Target, a BTB domain-containing protein from Ascaridoidea: MKDGAMADCELECNGHIIPVHKFILSTHSKVFSAMFSHDDVQEAKEKKVIIKDTDVESVRMMLHYMYCGEVDLESNAEGVMVLAERYQMDELKQLCEEKLCTQVDRNNIAEMLYLADLFNCSFLKTAVVDVLRINKAYVMGTQSWQMLKESNPKLMNEIMERVVLGAETTSPPPTKRQRQHFSSVSIILR

Starting design, a 63-residue minibinder: NPSFGTGLYEFHAENAVNILKNSEKLYETLKEGGDEEYIRKLLEFIKFLKENFPEEYEEYLRQ

The site comprised mainly two helical stretches of the target, around F23 and Y67, and nearby loops. Binder helix 1 lay across target H64, Y67 and C68, helix 2 covered target F23, and F4 in a binder loop rested against target I18, R60, L63 and Y67. All structures and binding effects were predicted from computed models, not measured.

## Variant 1: N18A

N18A probably brought a gain in predicted affinity. The asparagine had touched target C68 and hydrogen-bonded to target E70, whereas alanine kept only the C68 contact. The pose shifted, and binder F48 reached target G4. The hydrogen bond may not have repaid the cost of desolvating the amide. This variant became the parent.

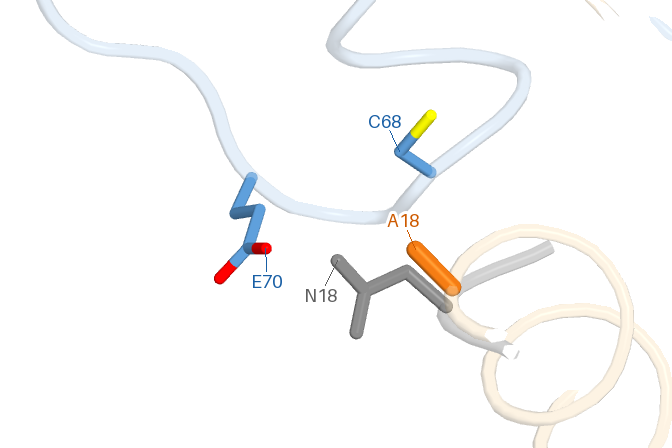
N18A beside target C68 and E70, with the old side chain gray, the new one orange and target residues blue. Only one of the repeated predictions is pictured each time, with dashes for its possible hydrogen bonds; a bond that most other predictions lack is treated as absent in the text.

## Variant 2: P2K and A18T

The computed change in binding for P2K with A18T was a large decrease. Binder P2 had lacked a steady partner and A18 had touched target C68, but the variant could not be placed reliably. Threonine's β-branch may suit helix 1 poorly, although neither substitution was isolated. The parent was retained.

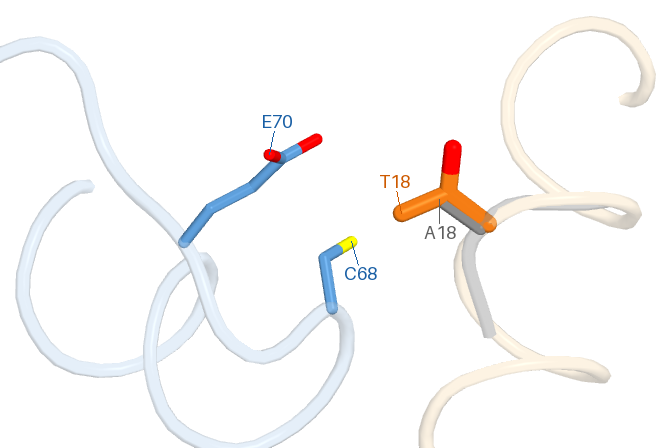
A18T laid onto the parent's pose, near target C68 and E70.

## Variant 3: A16P and A18S

After A16P and A18S, the modelled interface was plausibly as stable as before. Binder position 16 still had no steady contact, and serine, small like alanine, remained against target C68. In a shifted pose, gains such as a salt bridge from binder K25 to target E91 may have offset losses such as binder N15 leaving C68. Neither substitution was kept.

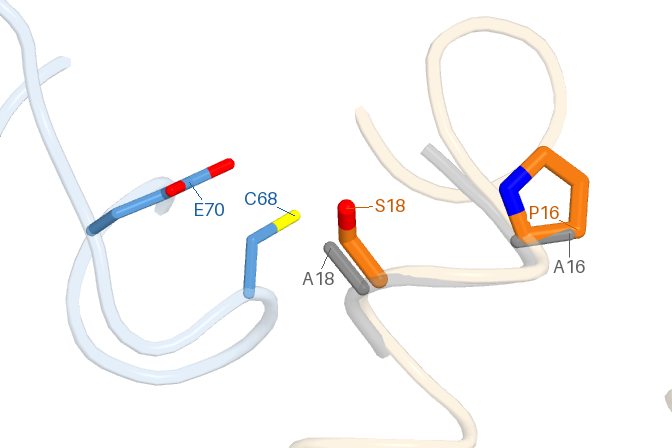
A18S and A16P near target C68 and E70, with the parent laid onto the new pose.

## Variant 4: G5S

The G5S variant was predicted to keep the parent's interaction strength. This loop glycine had only grazed target P19, and serine found no lasting partner. Binder I19 and F48 lost contact with target Y67 and G4, respectively, at no evident cost. Glycine was retained.

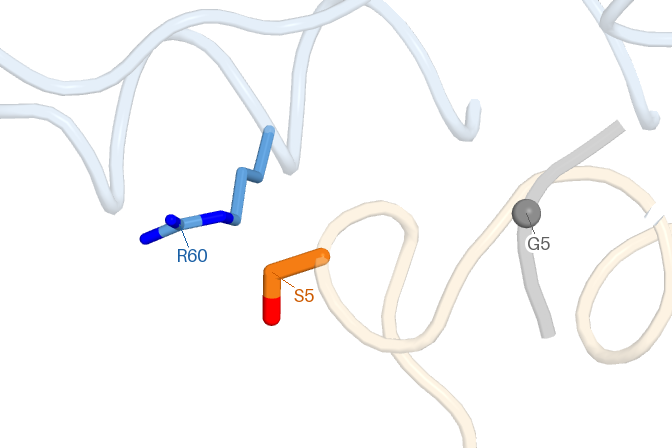
G5S near target R60, with the parent laid onto the new pose.

## Variant 5: A18F and F45T

The variant carrying A18F and F45T was expected to bind far less tightly than the parent. No dependable pose emerged. Binder F45 had lain against target H21, F23, I24 and Y67, a largely aromatic patch that threonine is probably too small to fill. Phenylalanine at binder position 18 might also have crowded target C68, so the loss could not be assigned. Both were dropped.

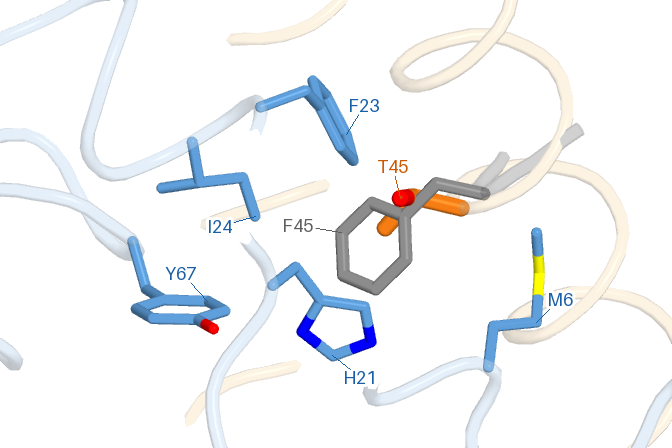
F45T laid onto the parent's pose, with target M6, H21, F23, I24 and Y67.

## Variant 6: Y38L

Y38L probably made no real difference to predicted affinity. The tyrosine in helix 2 had touched target S26, while leucine met target F23 in a shifted pose. Binder L30 replaced L26 against target T27, and binder F45 lost target I24, suggesting a roughly even exchange of packing. The parent was unchanged.

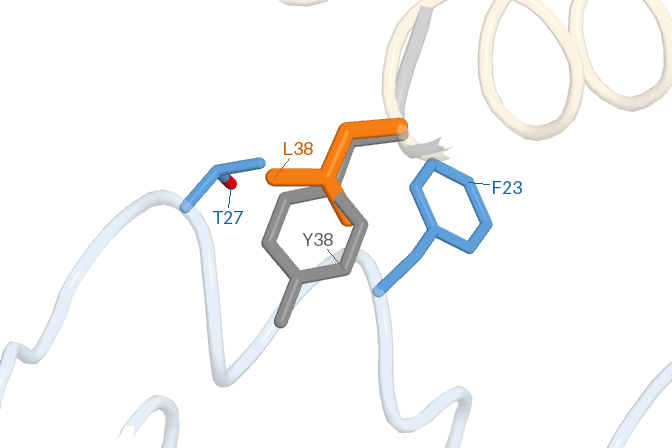
Y38L near target F23 and T27, with the parent laid onto the new pose.

## Variant 7: K41T

Computed binding decreased with K41T. Both side chains reached target F23 from helix 2, and the shifted pose even added packing on target T27 and H28, so the contacts did not readily explain the loss. Lysine's long aliphatic stem may cover the ring better and favor the helix. Lysine was kept.

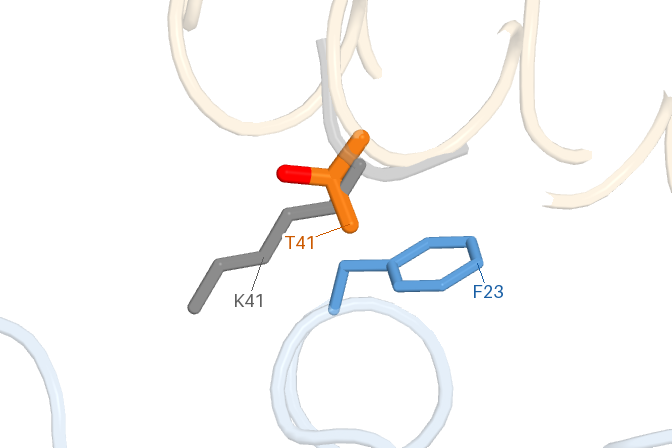
K41T beside target F23, with the parent laid onto the new pose.

## Variant 8: L26H

The modelled interface after L26H was plausibly less stable. Leucine in helix 1 had rested on target T27, whereas histidine met target H28 as the binder moved. A polar ring may be costlier to bury here, outweighing a new hydrogen bond from binder N15 to target H64. The substitution was discarded.

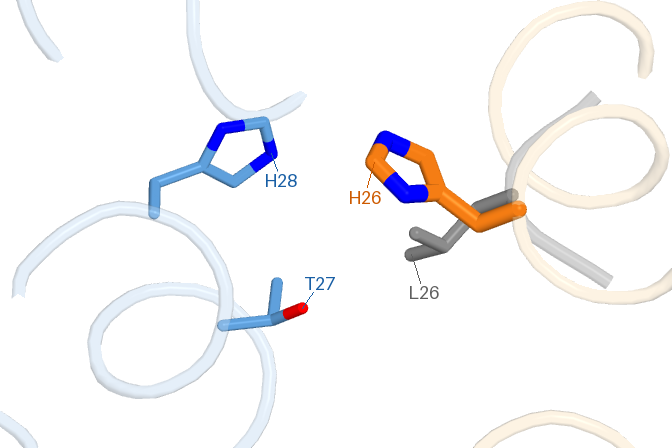
L26H beside target T27 and H28.

## Variant 9: E44L

The predicted interaction of the E44L variant lost a great deal of strength against the parent. Binder E44, in helix 2, had only brushed target M6, yet the variant had no reliable placement. So slight a contact did not explain the result. Glutamate was retained.

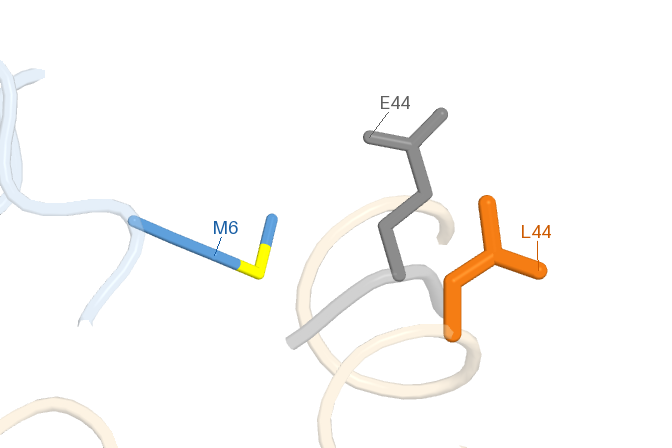
E44L laid onto the parent's pose, near target M6.

## Variant 10: P2L and N22I

With P2L and N22I together, the design was expected to bind far less tightly, and its pose was uncertain. Binder N22 had hydrogen-bonded to the backbone of target M66 and Y67 while nestling against Y67, C68 and G69. An isoleucine side chain cannot form those bonds, making it the likelier cause, though a contribution from the non-contacting position 2 was not excluded. Neither was kept.

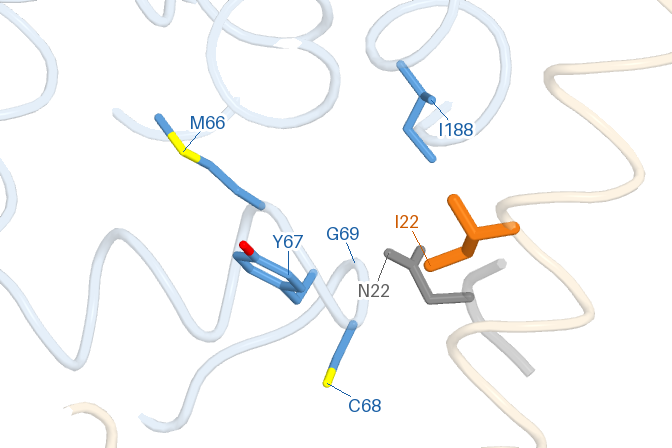
N22I with target M66, Y67, C68, G69 and I188.

## Variant 11: I19Y and F48Y

I19Y with F48Y probably caused a loss in predicted affinity. Binder Y19 added target C68 to the existing Y67 contact, but Y48 kept only target A5 where phenylalanine had spanned G4, A5 and M6. The shifted pose gained polar contacts but parted binder F45 from target H21. Reduced packing by helix 2 may have been responsible, through either substitution. The parent stood.

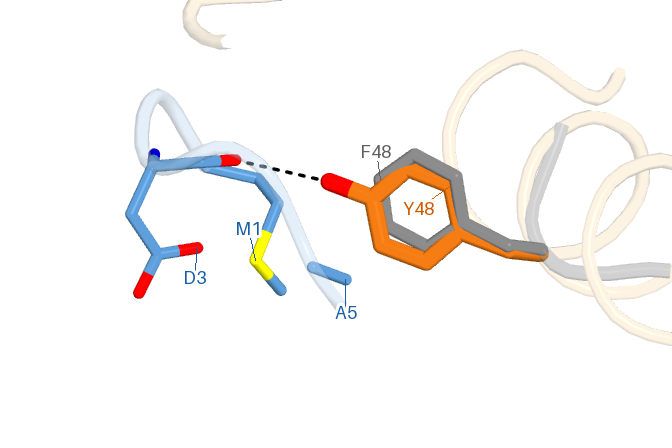
F48Y near target M1, D3 and A5, with the parent laid onto the new pose.

## Variant 12: E44I

The computed change in binding for E44I was a large decrease. As with leucine, the binder could not be confidently positioned, which glutamate's marginal contact with target M6 did not account for. Its charge or polarity may instead support helix 2 or help orient the binder. E44 was again retained.

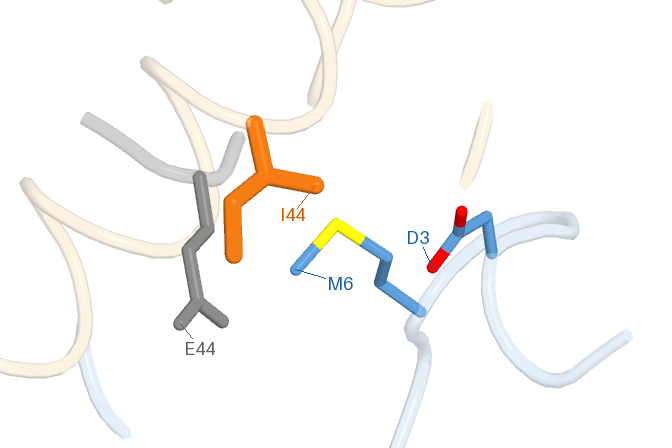
E44I laid onto the parent's pose, near target D3 and M6.

## Variant 13: I46V

After I46V, the modelled interface was plausibly more stable. Isoleucine in helix 2 had made no steady contact, whereas valine touched L189 near the target's C-terminus. In the shifted pose, binder K25 formed a salt bridge with target E91, and binder Y27 and T29 met target V185 and T27, respectively. The smaller side chain may have let the helices settle differently. This variant became the parent.

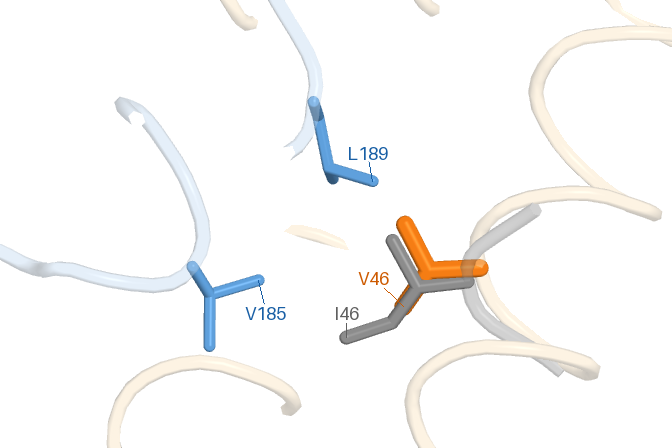
I46V near target V185 and L189, with the previous parent laid onto the new pose.

## Variant 14: E14K

The E14K variant kept the parent's predicted interaction strength. Neither side chain engaged the target from helix 1, which probably made the charge reversal tolerable. Binder F4 regained contacts with target I18, L63 and Y67, while binder F48 lost target G4. The substitution was not carried forward.

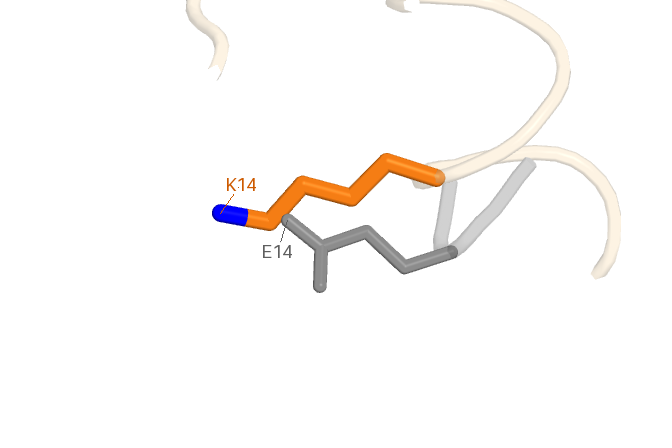
E14K, with no target residue close enough to be drawn.

## Variant 15: H12L and L26I

The variant combining H12L and L26I was expected to bind far more tightly than the parent. Binder H12 had lacked a steady partner, but leucine reached target Y67. Binder I26 kept its predecessor's contacts with target T27 and H28 and added F23. The pose shifted, and binder F45 left Y67. Added hydrophobic packing on both aromatic rings may explain the gain, although the separate contributions were unknown. Both substitutions entered the parent.

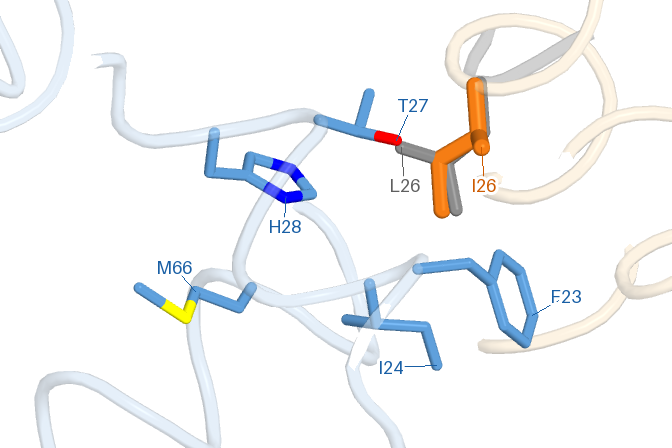
L26I with target F23, I24, T27, H28 and M66.

## Variant 16: Y9R

Y9R probably left predicted affinity much as it was. Neither tyrosine nor arginine held a target contact from this helix 1 position, and the remaining contacts were unaltered. Tyrosine was kept.

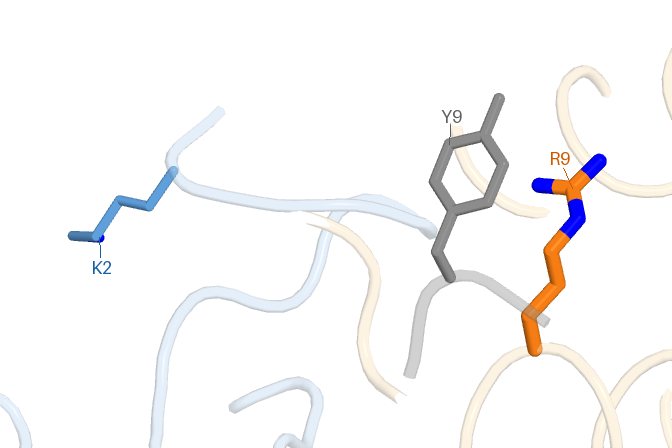
Y9R near target K2.

## Variant 17: F4W

Computed binding showed essentially no change with F4W. Tryptophan preserved the loop's packing against target I18, L63 and Y67 but lost R60, suggesting that this patch accepted a larger ring without rewarding it. Phenylalanine was retained.

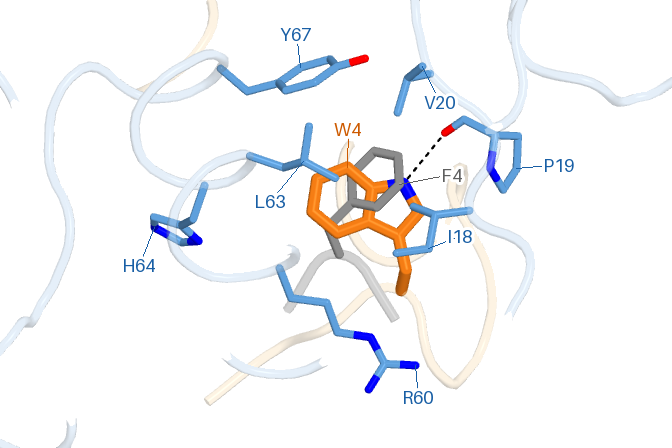
F4W with target I18, P19, V20, R60, L63, H64 and Y67.

## Final design and target preferences

The best design carried N18A, I46V, H12L and L26I. Its predicted binding was far better than that of the start, and its interface was modelled with confidence.

Final sequence: NPSFGTGLYEFLAENAVAILKNSEKIYETLKEGGDEEYIRKLLEFVKFLKENFPEEYEEYLRQ

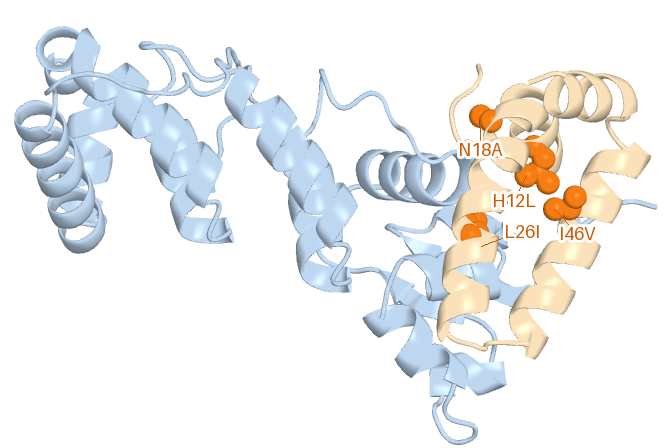
The final complex, with the target pale blue, the binder pale orange and side chains that differ from the start as orange spheres.

The predictions favored hydrophobic coverage of target Y67 and F23. Binder F4, F11, L12 and I19 surrounded the former, while I26, Y38, K41, L42 and F45 covered the latter, and F48 lay on target A5 and M6. Polar anchoring came from binder N22, bonded to the target backbone, and K25, paired with target E91. The preferred binder side chains were small at 18, aliphatic at 26, lysine at 41, glutamate at 44 and valine at 46. Positions 4, 5, 9, 14 and 38 tolerated the alternatives tried.

The predictions disfavored histidine at binder position 26, threonine at 41 and, most strongly, aliphatic residues at 44. Less directly, the paired substitutions argued against removing the amide at 22 or the ring at 45, placing branched or bulky residues at 18, and introducing tyrosines at both 19 and 48.